Mutating a nanobody against apicoplast ribosomal protein S11

The starting design is a nanobody modelled against several strands and adjoining loops of a putative apicoplast ribosomal protein S11 from Haemosporida, or possibly one domain of it. Every structure and every effect on binding here is computed rather than measured.

Target: MIFNNIIIFLYFKLTLKNTLVTISKYNTKLIYIKTIKSMSCGSLKYFKNRLKNTILANNMLVINIIKYLINKNFLNINIIFNGVNSYRIHILKLLLNIKYKNKQLNINKLFDLTSIPYNGCKISKKKC

Starting nanobody: QVQLVESGGGLVQAGGSLRLSCAASGFTLRNNIVAWYRQAPGKEREWVAAILPPLGLTRYADSVKGRFTISRDNAKNTVYLQMNSLKPEDTAVYYCNVRPFFPPEGGDQYWGQGTQVTVSA

Predicted complex (target, then binder):
Amino acid sequence: MIFNNIIIFLYFKLTLKNTLVTISKYNTKLIYIKTIKSMSCGSLKYFKNRLKNTILANNMLVINIIKYLINKNFLNINIIFNGVNSYRIHILKLLLNIKYKNKQLNINKLFDLTSIPYNGCKISKKKC
Amino acid sequence: QVQLVESGGGLVQAGGSLRLSCAASGFTLRNNIVAWYRQAPGKEREWVAAILPPLGLTRYADSVKGRFTISRDNAKNTVYLQMNSLKPEDTAVYYCNVRPFFPPEGGDQYWGQGTQVTVSA
């Protein structure tokens, strides 16, 4: 059956060493239903340890996510970024532009929940 | 220790307005989903409205759409429910509810003590 009454969030946790994505379902009252998938660069074949945060690892992660979402017919998504690494804009470009099975994801809203650097660069030292 | 304190309830004539507040301490509402529920005497608690504070994403029960507005002030760590064009049917104890948003897990939820709203004809 069509999932007209669900809201899909993609939560990207971005670190210098890895990118993690969690896909969650909510209802229209904004009540959490369940987490349906978690993936990371480190969980991908051949992308362990030092290879986790490379352009290739992030490409493969995003392509896997796009295929998963399209196969489940979850085409309307909301994106949350938390954290910083070099691939945030690249990830977003892939999500907006890649087609799979002649379908493409539609991003309804984009959110940034990054806790910007009061803990390191502002309090203790200038060169965090 | 999480605390939620509702305020702003009271007696108002039909057609009037009230603003309810839900202030949080011990955690930030910024990363949580905040909802208002209400319970009239002898009835089950019903959902009224919800907001995801960082983003301003809001949802409303059909019975209050166009009359009620949920909003936030992240600096005060407070969520508001502006209730306009009040009807006697809106008479209830109003409760603030907080649930984790990220990472989403179906974790613990928290309730305030409630604030009474009474709408007279």
């Amino acid at each position: 059956m069509i999932f007209n009454n669900i809201i899909i969030f993609l939560y990207f946790k971005l670190t210098l060493k890895n990118t993690l994505v969690t896909i969650s379902k909510y209802n229209t009252k904004l009540i959490y239903i369940k987490t349906i998938k978690s993936m990371s660069c480190g969980s991908l074949k051949y992308f362990k340890n030092r290879l986790k945060n490379t352009i290739l690892a992030n490409n493969m992660l995003v392509i896997n996510i796009i295929k998963y979402l399209i196969n489940k017919n979850f085409l309307n998504i909301n994106i949350i970024f938390n954290g910083v690494n070099s691939y945030r804009i690249h990830i977003l470009k892939l999500l907006l532009n890649i087609k799979y099975k002649n379908k493409q994801l539609n991003i309804n809203k984009l959110f940034d929940l990054t806790s910007i650097p009061y803990n390191g660069c502002k309090i203790s030292k200038k060169k965090c | 220790q999480v605390q939620l304190v509702e305020s702003g309830g009271g007696l108002v004539q039909a057609g009037g307005s009230l603003r309810l507040s839900c202030a949080a301490s011990g955690f930030t509402l910024r990363n949580n989903i905040v909802a208002w529920y209400r319970q009239a005497p002898g009835k089950e608690r019903e959902w009224v409205a919800a907001i995801l504070p960082p983003l301003g994403l809001t949802r409303y029960a059909d019975s209050v759409k166009g009359r009620f507005t949920i909003s936030r002030d992240n600096a005060k760590n407070t969520v508001y429910l502006q209730m306009n064009s009040l009807k006697p049917e809106d008479t209830a104890v109003y409760y603030c509810n907080v649930r984790p948003f990220f990472p989403p897990e179906g974790g613990d939820q928290y309730w305030g003590q409630g604030t009474q709203v009474t709408v007279s004809a």

Numbering is sequential along each chain, with no antibody scheme. The nanobody's Ile33, Trp47, Ala50, Leu57 and Arg59 gather around the target loop from Thr28 to Leu30. From CDR2, Leu52, Pro54 and Leu55 meet target Phe9, Leu113 and Phe111, respectively. From CDR3, Phe101 lies against target Phe9, Tyr26 and Ile80, Phe102 against Tyr11 and Leu113, and Pro104 against Tyr32.

All mutations are in the nanobody. Each design is made from the parent sequence, meaning the best so far, and its mutations are kept only if predicted binding improves.

Gain, loss or no change from phenylalanine 101 to leucine with proline 103 to alanine?

Prediction: A large loss. Besides its three nonpolar contacts, Phe101 forms a backbone hydrogen bond to target Tyr26, while Pro103 has no lasting contact. The variant cannot be placed reliably. Leucine may cover the aromatic patch less well, or alanine may loosen CDR3.

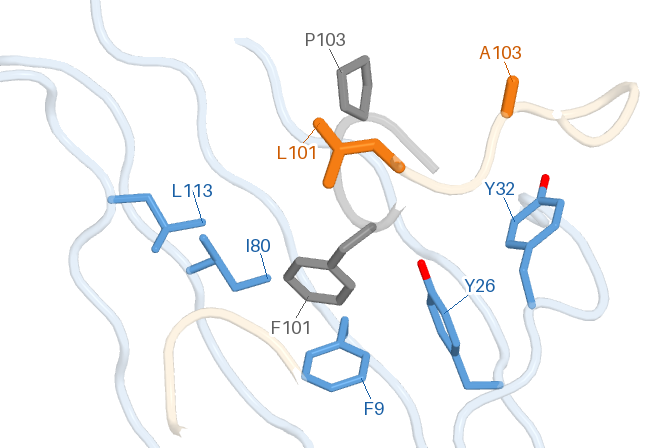
Phenylalanine 101 to leucine and proline 103 to alanine, overlaid on the parent pose, with old side chains gray, new ones orange, and target residues including Phe9, Tyr26 and Ile80 blue. The close-ups each come from a single predicted structure, whose polar contacts are dashed; the text goes by what most predictions agree on, which may be fewer bonds.

Does leucine 52 to asparagine with glycine 106 to proline make the nanobody a weaker binder?

Prediction: Yes, far weaker. Leu52 rests on target Phe9, and Gly106 makes no consistent contact. The new pose is uncertain, but a polar amide may suit that ring poorly, and proline could restrict the CDR3 backbone.

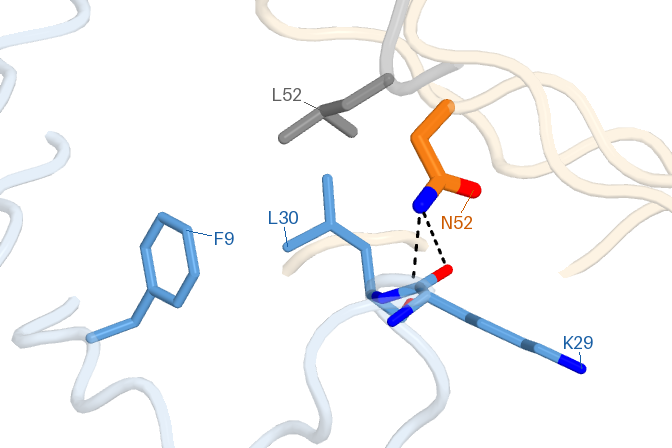
Leucine 52 to asparagine, with target Phe9, Lys29 and Leu30.

Claim: a design with arginine 59 to methionine and arginine 99 to asparagine binds about as well as the parent sequence. True or false?

Prediction: False; it binds far worse. Arg59 lies along target Thr28 and Leu30, while Arg99 in CDR3 only grazes Ile31. No dependable pose emerges. Losing either arginine's reach or charge could be responsible.

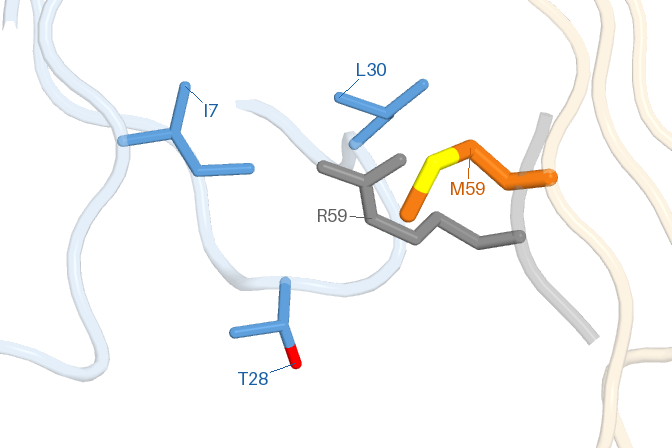
Arginine 59 to methionine, with target Ile7, Thr28 and Leu30.

Following alanine 50 to phenylalanine and glycine 106 to asparagine, how does binding compare with the parent sequence?

Prediction: It is much worse. The methyl group of Ala50 in CDR2 meets target Leu30, where a ring may not fit. The variant's contacts are unresolved, and replacing the flexible Gly106 could also contribute.

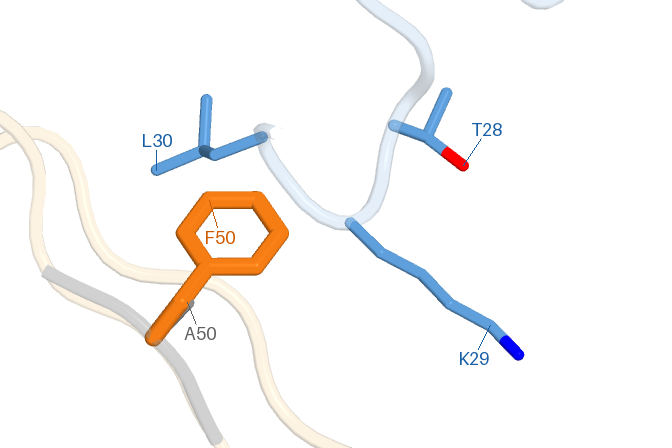
Alanine 50 to phenylalanine, overlaid on the parent pose beside target Thr28, Lys29 and Leu30.

Is a design with leucine 55 to phenylalanine and phenylalanine 101 to tyrosine worse at binding than the parent sequence?

Prediction: Yes, far worse. Leu55 touches target Phe111, and Phe101 covers the Phe9, Tyr26 and Ile80 patch. With no reliable new pose, extra bulk at 55 and a buried hydroxyl at 101 are both plausible causes.

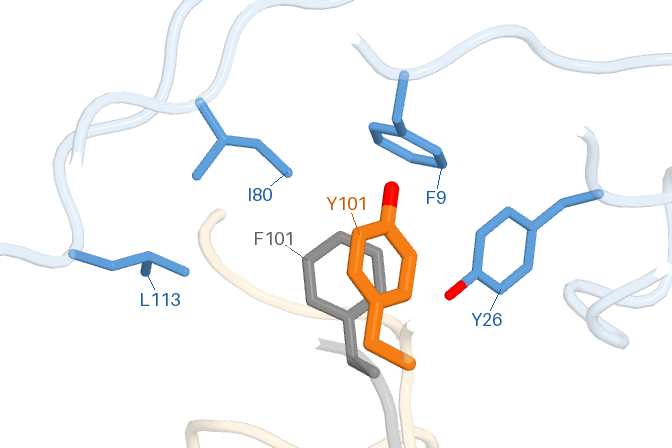
Phenylalanine 101 to tyrosine, overlaid on the parent pose beside target Phe9, Tyr26 and Ile80.

Gain, loss or no change from leucine 57 to glutamine?

Prediction: A large loss. Leu57 in CDR2 leans on target Leu30, and this mutation alone leaves the nanobody without a clear placement. Glutamine's amide prefers water or hydrogen bond partners, so it probably cannot replace a contact between two leucines.

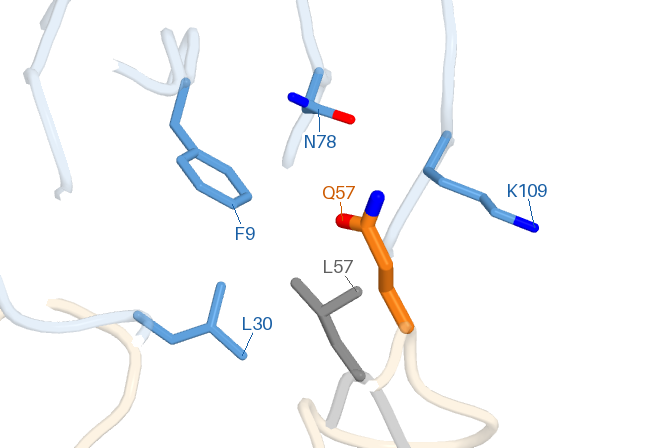
Leucine 57 to glutamine, with target Phe9, Leu30 and Lys109.

Does isoleucine 33 to phenylalanine make the nanobody a weaker binder?

Prediction: Yes, much weaker. Ile33 in CDR1 fits against target Tyr26 and Leu30, whereas Phe33 yields no convincing pose. Both side chains are hydrophobic, so the ring's size or shape is the likely problem.

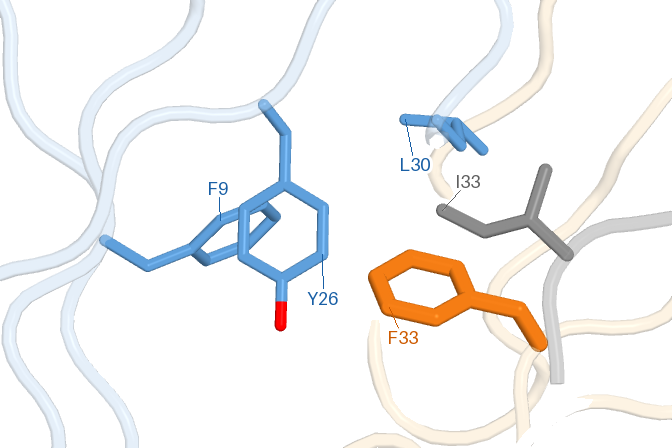
Isoleucine 33 to phenylalanine, with target Phe9, Tyr26 and Leu30.

Claim: leucine 55 to tryptophan with glutamate 105 to tryptophan leaves binding about equal to that of the parent sequence. True or false?

Prediction: False; the variant binds worse, though the drop is less severe than the earlier ones. Leu55 contacts target Phe111, and Glu105 in CDR3 just brushes Tyr32. Either large indole may be hard to accommodate, but the new pose is too uncertain to tell.

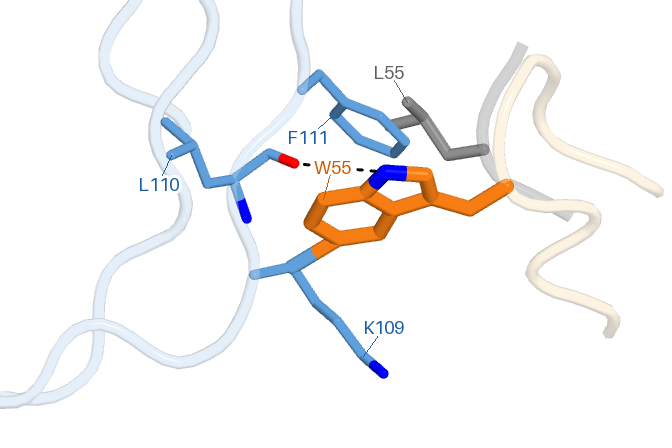
Leucine 55 to tryptophan, with target Lys109, Leu110 and Phe111.

Following alanine 50 to phenylalanine and proline 100 to glycine, how does binding compare with the parent sequence?

Prediction: It is far worse. Ala50 sits against target Leu30, Pro100 skims Tyr26, and the variant has no settled pose. A second loss involving Phe50 strengthens the suspicion of crowding, although glycine could also slacken CDR3.

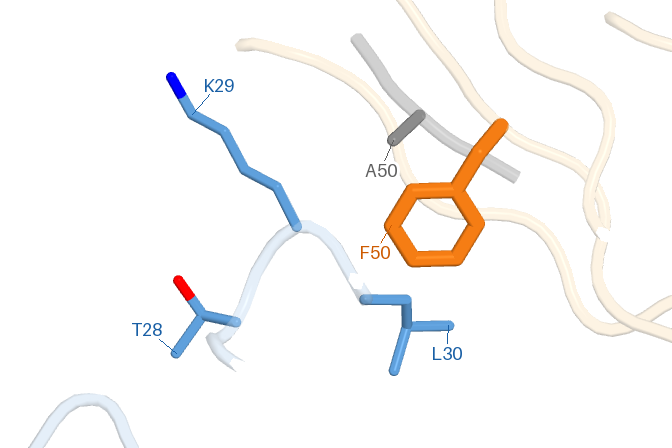
Alanine 50 to phenylalanine, with target Thr28, Lys29 and Leu30.

Is a design with leucine 52 to phenylalanine and leucine 57 to histidine worse at binding than the parent sequence?

Prediction: Yes, much worse. These leucines contact target Phe9 and Leu30, respectively, and their replacements cannot be confidently located. Phenylalanine may overfill its space, while histidine may be too polar, as glutamine seems to be.

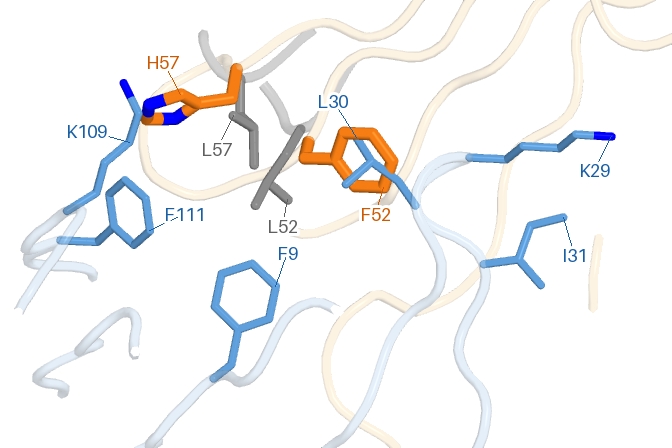
Leucine 52 to phenylalanine and leucine 57 to histidine, overlaid on the parent pose near target Phe9 and Leu30.

Gain, loss or no change from phenylalanine 101 to tyrosine with glycine 106 to phenylalanine?

Prediction: A large loss. Again no trustworthy pose accompanies Tyr101, suggesting that the target's Phe9, Tyr26 and Ile80 patch disfavors a hydroxyl. Gly106 has no regular target partner, but a bulky replacement could still disturb its loop.

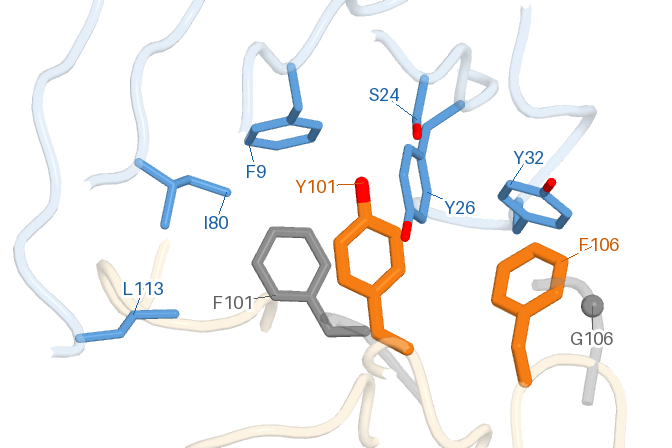
Phenylalanine 101 to tyrosine and glycine 106 to phenylalanine, overlaid on the parent pose near target Phe9, Tyr26 and Tyr32.

Does phenylalanine 102 to aspartate with glycine 106 to leucine make the nanobody a weaker binder?

Prediction: Yes, far weaker. Phe102 lies on target Tyr11 and Leu113, where burying a negative charge would probably be costly. The new contacts are unresolved, and Leu106 may share the blame. The starting design is still the parent sequence.

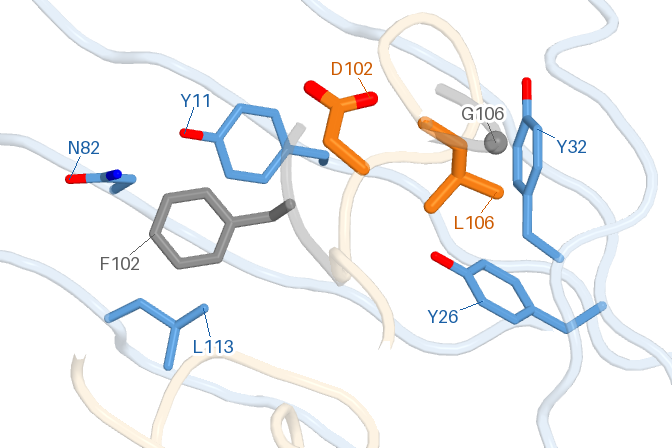
Phenylalanine 102 to aspartate and glycine 106 to leucine, overlaid on the parent pose near target Tyr11, Tyr32 and Leu113.

Claim: a design with phenylalanine 102 to leucine and glycine 107 to lysine binds about as well as the parent sequence. True or false?

Prediction: False; it binds better. Leu102 keeps the contact with target Tyr11 but gives up Leu113, and neither residue at 107 steadily touches the target. A smaller hydrophobic side chain may settle more easily, though the contacts do not explain the gain. Both mutations enter the parent sequence.

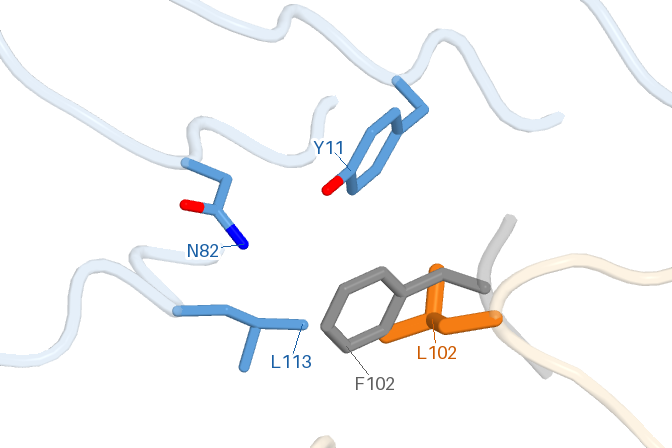
Phenylalanine 102 to leucine, with target Tyr11, Asn82 and Leu113.

Following proline 53 to valine and proline 54 to alanine, how does binding compare with the parent sequence?

Prediction: It is better. Ala54 meets target Leu113 just as Pro54 does, and position 53 has no stable contact before or after. With the partners unchanged, one possibility is that removing two rigid prolines lets CDR2 adapt to the surface. Both mutations are carried forward.

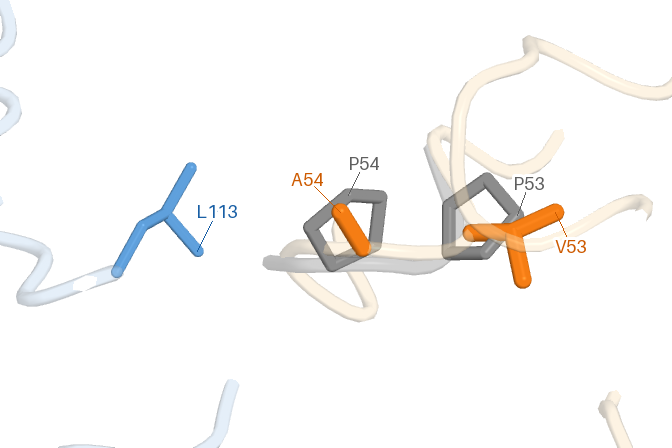
Proline 53 to valine and proline 54 to alanine, with target Leu113.

Is the leucine 52 to alanine design worse at binding than the parent sequence?

Prediction: No, it is better. Leu52 presses on target Phe9, whereas Ala52 only brushes Leu30. Trimming this side chain may let its neighbors approach the target more closely. That would fit the losses with the larger asparagine and phenylalanine, though each comes with another mutation. Ala52 joins the parent sequence.

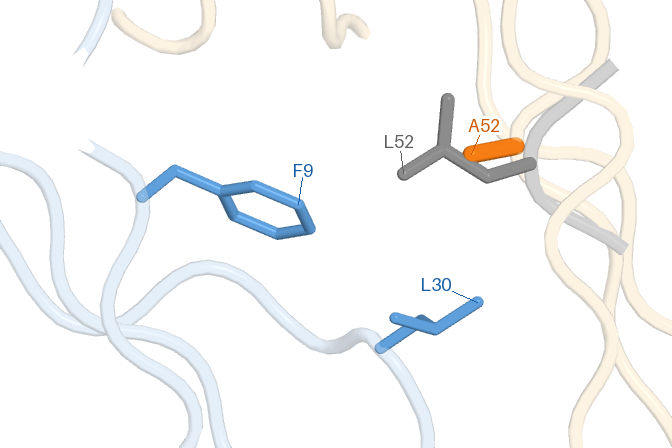
Leucine 52 to alanine, with target Phe9 and Leu30.

Gain, loss or no change from leucine 55 to isoleucine with lysine 107 to glycine?

Prediction: Essentially no change. By now Leu55 reaches target Phe9, Ile80, Phe111 and Leu113, and its isomer keeps them all. Position 107 still lacks a steady contact. Both mutations seem tolerated, unless their effects cancel, and the parent sequence stands.

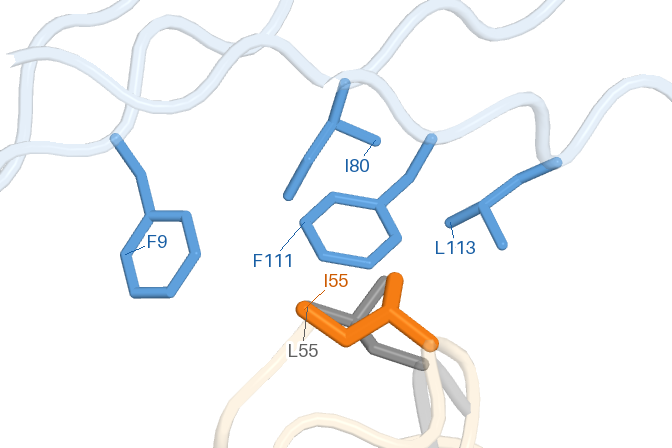
Leucine 55 to isoleucine, with target Phe9, Ile80, Phe111 and Leu113.

The best design overall carries Ala52, Val53, Ala54, Leu102 and Lys107. It is predicted to bind far better than the starting design, with a confidently modelled interface.

Final nanobody: QVQLVESGGGLVQAGGSLRLSCAASGFTLRNNIVAWYRQAPGKEREWVAAIAVALGLTRYADSVKGRFTISRDNAKNTVYLQMNSLKPEDTAVYYCNVRPFLPPEGKDQYWGQGTQVTVSA

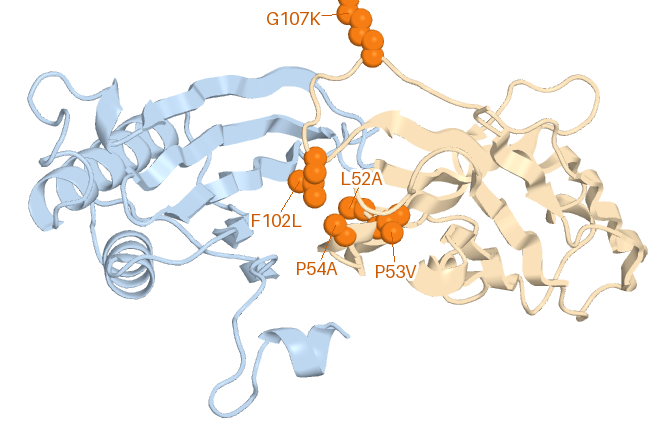
The final complex, with the target pale blue, the nanobody pale orange, and side chains that differ from the start as orange spheres.

The predictions favor a binder that covers this target's hydrophobic strands with closely fitting nonpolar side chains. Phenylalanine at 101 lies on target Phe9, Tyr26 and Ile80, and leucine or isoleucine at 55 spans Phe9, Ile80, Phe111 and Leu113. Leucine at 102 meets target Tyr11, while leucine at 57 ends up against Phe9 and Lys109. The nanobody's Ile33, Trp47, Ala50 and Arg59 hold the target loop around Leu30, its Pro104 rests on target Tyr32, and its Glu105 hydrogen bonds to target Thr35.

The predictions also favor a small residue at nanobody position 52, and valine and alanine together over the prolines at 53 and 54. The clearest things to avoid are phenylalanine at 33 and polar glutamine at 57. Paired mutations give less certain warnings against aromatic bulk at 50, 52 or 55, negative charge at 102, and replacing Phe101, Gly106 or the arginines at 59 and 99.